Mutating an antibody Fv against a HigB family toxin

The starting design is an antibody Fv modelled against a HigB family toxin from a type II toxin-antitoxin system of Bacteroidota, lying across a patch of helix and strand. The structures and binding outcomes described here are all computed, and none is measured.

Target: MIIVNQRLVDEFSFKNASTRRSLATWRKITEEAIWKKKLDVIKSFPNAKMLANNRARFEIIHNKFRLIGQIYYDQKIVEIRFIGTHNEYDKIDPSTV

Starting design: VH: QVQLQQSGPGLVKPSQTLSLTCGISGDSITSTGSDWNWLRQSPSRGLEWLGRTVKYYKWVNDYAVSMKSRITINPDTSRNQFSLQLNSVTPEDTAVYYCARFSHKPTGSTLEKDMVWGRGTLVTVSS VL: QSVLTQPPSASGTPGQRVTISCSGSSSNTRIAGPNWYQQVPGKPPKLLIYYIRQRPSGVSDRFSGSKSGTSASLAISGLQSEDEADYYCEAWDVRGSEFVFGGGTKLTVL

Binder residues carry H: or L: for the heavy or light chain and are numbered sequentially along each chain. Target residues have no prefix.

On the helical side, Arg7 forms a salt bridge with H:Asp35 and lies against H:Arg52, L:Trp92 and L:Phe99, while H:Tyr56 touches Leu8. On the strands, H:Leu111 rests on Val4, Tyr72 and Glu79, L:Tyr51 also covers Val4, and H:Tyr57 sits on Phe82. Gln75 takes hydrogen bonds from L:Gln54 and the H:Leu111 backbone. Each candidate is compared with the parent sequence, the best design up to that point.

The first candidate, H:Tyr56Phe/L:Tyr51Asn, is less likely to bind, by the model. The tyrosines lie on Leu8 and Val4 in the parent, but the mutant cannot be placed reliably. One mutation removes a hydroxyl and the other trades a broad ring for a small amide, and either could be responsible.

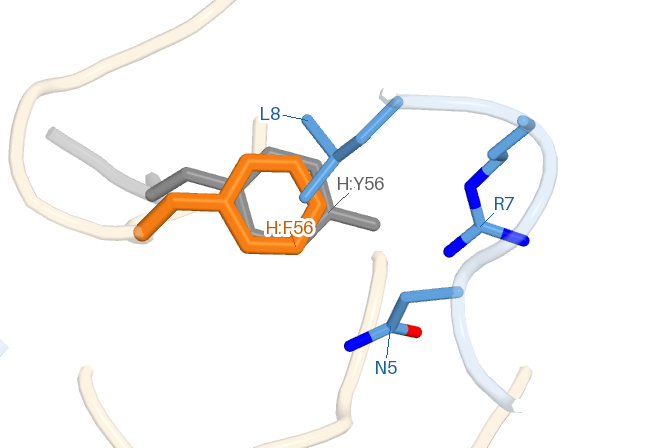
H:Tyr56Phe near Asn5, Arg7 and Leu8, with the old side chain gray, the new one orange and target residues blue. Each close-up shows one of several predicted models, with close polar atoms joined by dashes; a bond that most other predictions lack is treated as absent in the text.

H:Asp35Tyr lowers the predicted likelihood of binding. The CDR-H1 aspartate pairs with Arg7, whereas the tyrosine version has no dependable pose. Replacing the arginine's countercharge with a bulky neutral ring is a plausible cause.

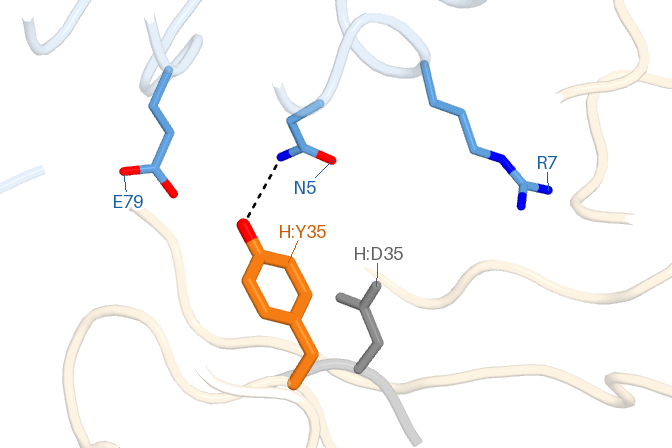
H:Asp35Tyr with Asn5, Arg7 and Glu79.

With H:Ser109Gly/L:Tyr50Trp/L:Tyr51Trp, the model finds binding less likely. Originally the serine grazes Tyr72, Asp74 and Gln75, L:Tyr50 brushes Gln75, and L:Tyr51 covers Val4. The mutant's placement is uncertain. Two adjacent tryptophans may crowd the surface, or glycine may loosen CDR-H3.

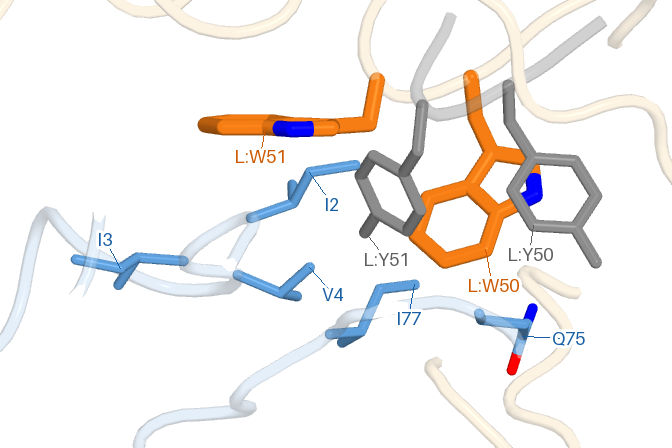
L:Tyr50Trp and L:Tyr51Trp with Ile2, Ile3, Val4, Gln75 and Ile77.

H:Thr110Tyr is about as likely to bind as the parent, by the model. Threonine in this CDR-H3 position touches Gln75, and tyrosine reaches Asp74 as well, while L:Arg30 settles against Arg27. The ring evidently fits without adding much, so the starting design remains the parent.

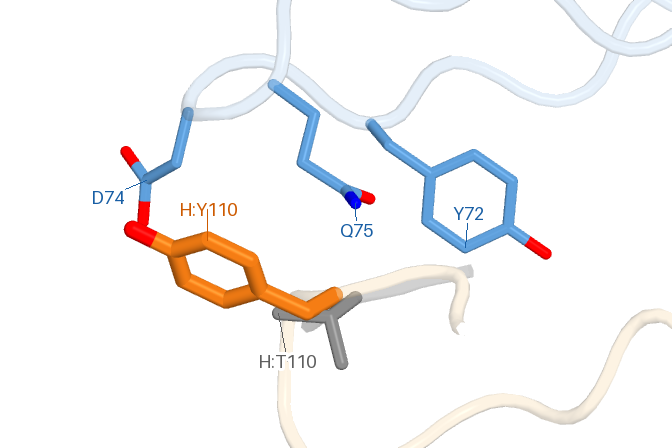
H:Thr110Tyr beside Tyr72, Asp74 and Gln75.

H:Ser109Thr leaves the predicted chance of binding essentially unchanged. Threonine turns the serine's glancing contacts into a hydrogen bond with Asp74, and H:Tyr56 gains contact with Asn5. A polar bond that competes with water often yields little, which may apply here. The mutation is not kept.

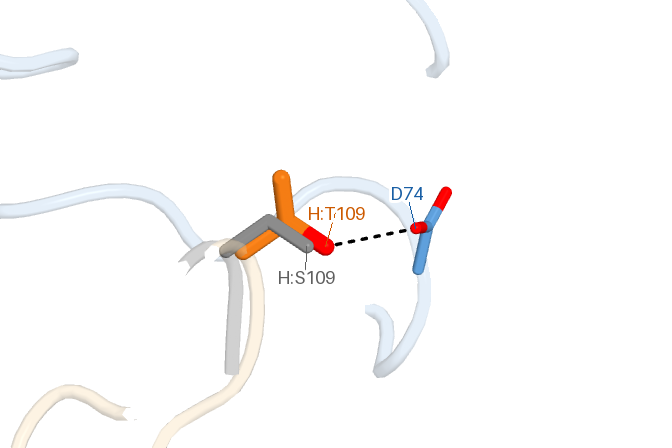
H:Ser109Thr and Asp74.

The pair H:Thr110Ile/L:Val94Ser is more likely to bind, by the model, and becomes the parent sequence. Isoleucine keeps the contact with Gln75 using a fully nonpolar side chain. In CDR-L3, valine merely leans on Asp10, whereas serine hydrogen bonds to it, a natural match for a carboxylate. H:Val60 and H:Asp62 also close on Arg7. The gain cannot be assigned to either mutation alone.

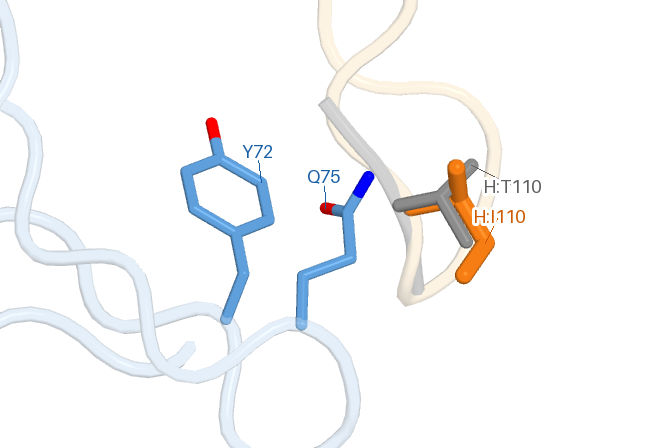
H:Thr110Ile next to Tyr72 and Gln75.

For H:Val60Ile, the modelled odds of binding hold steady. Valine in CDR-H2 lies against Arg7, while isoleucine only skims Leu8 and Glu11. Arg7 loses its packing with H:Asp62 and recovers the salt bridge with H:Asp35, so the changes may cancel. Valine stays.

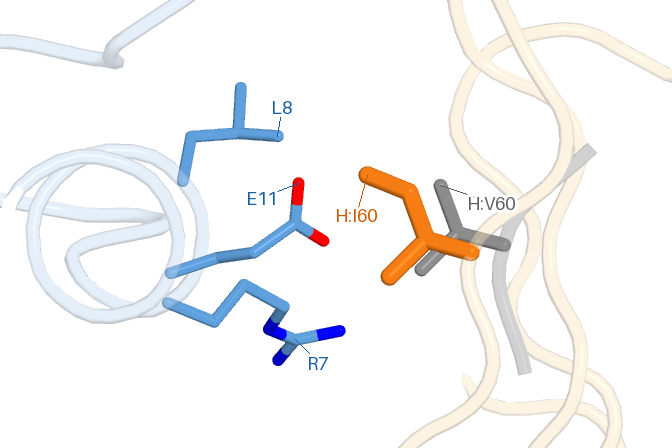
H:Val60Ile among Arg7, Leu8 and Glu11.

H:Pro106Glu/H:Leu111Ile/L:Gly33Asp is far less likely to bind, by the model, and yields no trustworthy pose. In the parent, the proline rests on Tyr72, the leucine spans Val4, Tyr72 and Glu79, and the glycine just reaches Ile2. Two new acids beside largely nonpolar side chains could be costly, as could losing proline's rigidity or moving leucine's branch point toward the backbone.

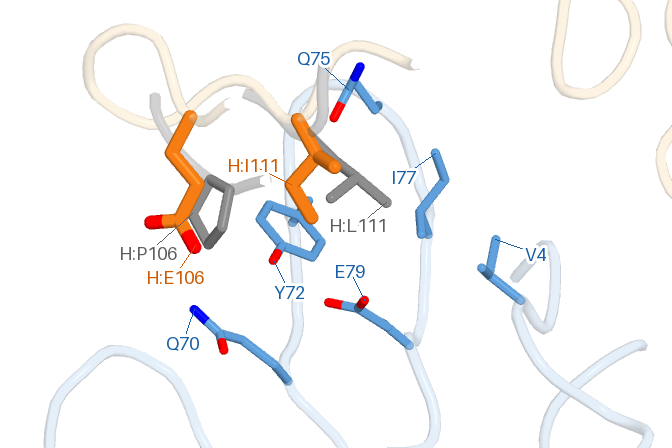
H:Leu111Ile and H:Pro106Glu, overlaid on the parent's pose, with Val4, Tyr72, Gln75, Ile77 and Glu79.

H:Thr32Asp makes binding neither more nor less likely in the prediction. The threonine hardly reaches Arg81, and aspartate forms a salt bridge with it. L:Arg30 gains contacts with Gln6 and Arg27, but L:Gln54 loses its hydrogen bond to Gln75, which perhaps offsets the benefit. The parent is retained.

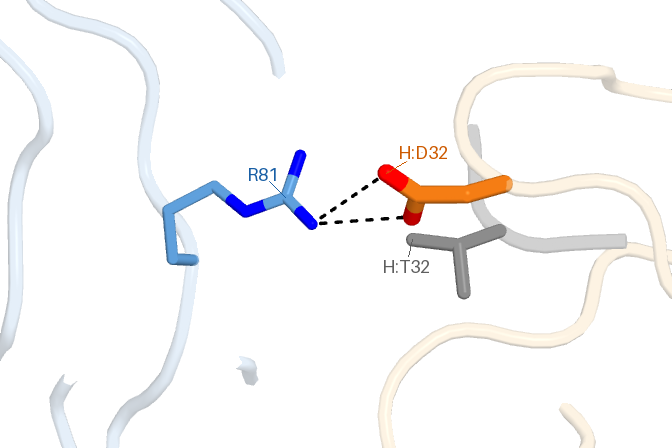
H:Thr32Asp and Arg81.

L:Gln54Asn raises the modelled likelihood of binding and is carried forward. Glutamine in CDR-L2 both presses against Gln75 and hydrogen bonds to it. Asparagine keeps just the bond, and H:Asp62 stops packing against Arg7. A shorter amide may hold that bond with less flexibility to give up, though the contacts alone do not explain the gain.

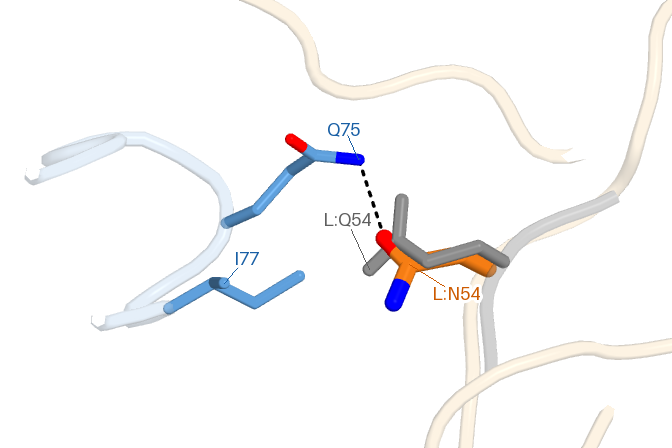
L:Gln54Asn with Gln75 and Ile77.

With L:Phe99Thr, predicted binding is about as likely as before. By now the CDR-L3 phenylalanine has no consistent contact with the target, and threonine makes none either, although H:Arg52 moves against Arg7. The ring seems dispensable, but the parent does not change.

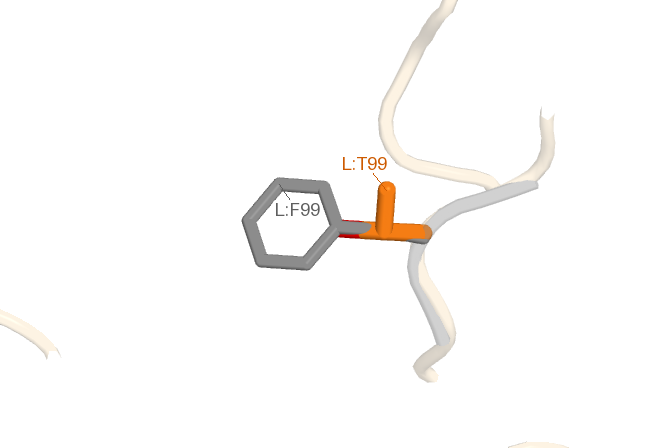
L:Phe99Thr, with no target residue close enough to draw.

L:Ala32Lys/L:Trp92Tyr/L:Phe99Thr is more likely to bind, by the model, and takes over as parent. In CDR-L1, alanine scarcely meets Ile3 and Gln6, while lysine reaches Glu31 for a salt bridge, despite the positive Arg27 nearby. Tyrosine preserves the tryptophan's Arg7 contact and Asp10 hydrogen bond, and it also packs along Gln6 and Asp10. Threonine now hydrogen bonds to Arg7.

Elsewhere, H:His104 meets Val4 and L:Arg30 leaves the like-charged Arg27. L:Ser94 loses its bond to Asp10, and H:Asp62 gives up a salt bridge with Arg7 and ends up near the acidic Glu11. Since L:Phe99Thr is neutral alone, the gain probably needs at least one of the other mutations.

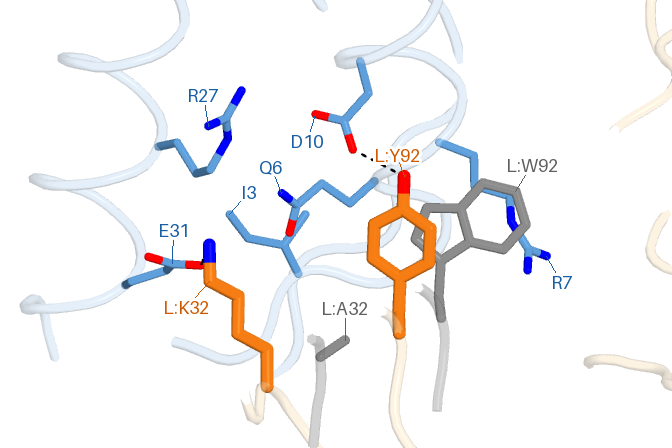
L:Trp92Tyr and L:Ala32Lys with Gln6, Arg7, Asp10, Arg27 and Glu31.

H:Asn61Asp/L:Tyr50Arg makes binding much less likely, by the model. Heavy position 61 has no stable target contact either way, and arginine loses the framework tyrosine's faint touch on Gln75. The damage shows nearby: L:Asn54 lets go of Gln75, L:Tyr51 of Ile2, and H:His104 of Val4. L:Tyr50 may help position CDR-L2, though the new aspartate could also be at fault.

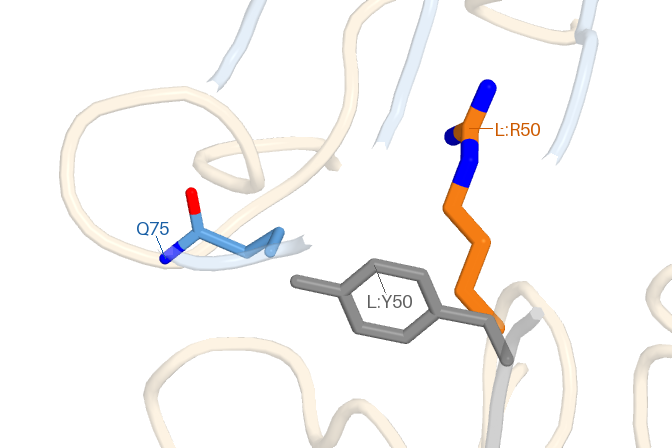
L:Tyr50Arg near Gln75.

After H:Phe102Ile, the model rates binding as more likely, and this becomes the parent. Neither side chain holds a contact with the target, so the effect is presumably indirect, perhaps through repacking at the base of CDR-H3. H:Arg52 gains a hydrogen bond to Asn5 and H:Asp62 returns to Arg7, while H:His104 leaves Val4.

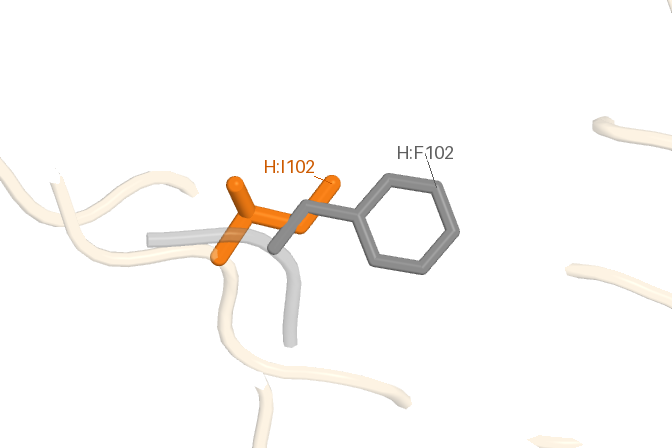
H:Phe102Ile, with no target residue within drawing range.

L:Tyr51Thr is less likely to bind, by the model. Tyrosine covers Ile2, Val4 and Ile77, while threonine reaches only the isoleucines, and the bond from H:Arg52 to Asn5 disappears. This hydrophobic patch seems to suit a ring of tyrosine's size. That agrees with the earlier asparagine and tryptophan candidates, although both carried other mutations.

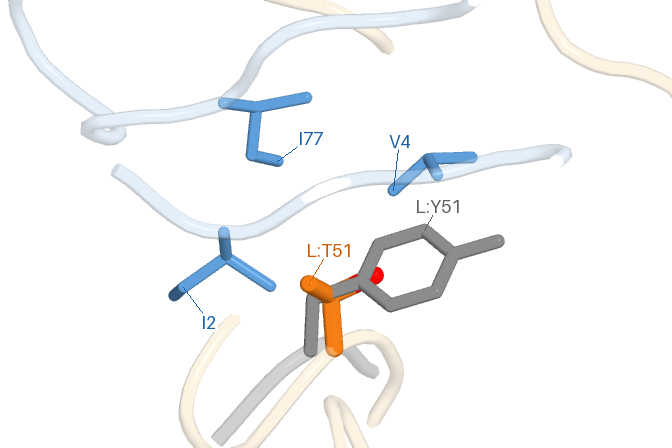
L:Tyr51Thr against Ile2, Val4 and Ile77.

L:Pro56Ala has no appreciable effect on how likely binding is predicted to be. Neither residue at this CDR-L2 position engages the target consistently, and proline stays.

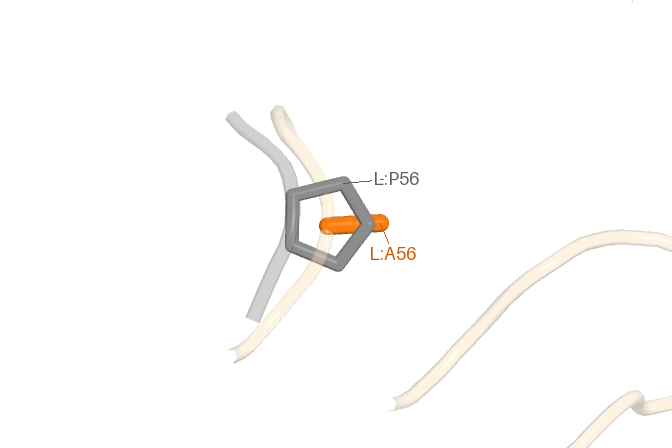
L:Pro56Ala, with no target residue near enough to show.

L:Glu98Tyr comes out level with the parent in modelled likelihood of binding. The CDR-L3 glutamate only grazes Arg7, whereas tyrosine lies against it and hydrogen bonds to Glu11. Losing a negative charge near the arginine may balance the new contacts, and the mutation is dropped.

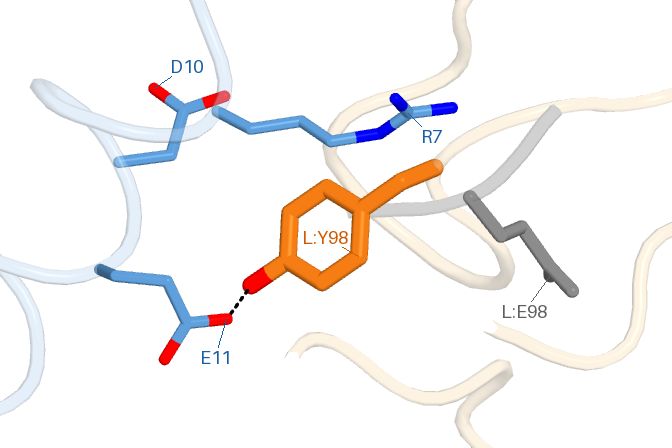
L:Glu98Tyr with Arg7, Asp10 and Glu11.

The best design overall carries H:Phe102Ile/H:Thr110Ile/L:Ala32Lys/L:Gln54Asn/L:Trp92Tyr/L:Val94Ser/L:Phe99Thr. By the model, it is far more likely to bind than the starting design, and its interface is predicted with confidence.

Final design: VH: QVQLQQSGPGLVKPSQTLSLTCGISGDSITSTGSDWNWLRQSPSRGLEWLGRTVKYYKWVNDYAVSMKSRITINPDTSRNQFSLQLNSVTPEDTAVYYCARISHKPTGSILEKDMVWGRGTLVTVSS VL: QSVLTQPPSASGTPGQRVTISCSGSSSNTRIKGPNWYQQVPGKPPKLLIYYIRNRPSGVSDRFSGSKSGTSASLAISGLQSEDEADYYCEAYDSRGSETVFGGGTKLTVL

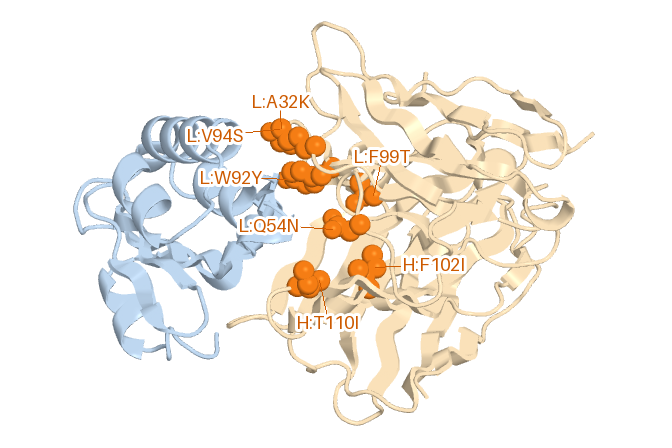
The whole final complex, with the target pale blue, the binder pale orange and side chains that differ from the start as orange spheres.

On the target's strands, the predictions favor hydrophobic cover of the right shape: L:Tyr51 over Ile2, Val4 and Ile77, H:Pro106 and H:Leu111 on Tyr72, and H:Tyr57 on Phe82. Gln75 is best served by the short amide of L:Asn54 and a backbone bond from H:Leu111, with H:Ile110 alongside.

On the helical side, they favor a mix of rings and polar groups. Arg7 is surrounded by H:Trp49, H:Arg52, H:Asp62 and L:Tyr92, with a hydrogen bond from the small L:Thr99. Asn5, Asp10 and Glu11 pair with the hydroxyls of H:Tyr56, L:Tyr92 and L:Ser97, and Glu31 with the long, positive L:Lys32. Behind the interface, isoleucine is preferred to phenylalanine at heavy position 102.

The predictions argue against shrinking L:Tyr51 or putting a ring in place of H:Asp35. On the weaker evidence of combined mutations, they also discourage replacing L:Tyr50 or bringing acids up to Tyr72 and Ile2. Extra contacts with Asp74 or Arg81 bring no predicted gain in the candidates that make them.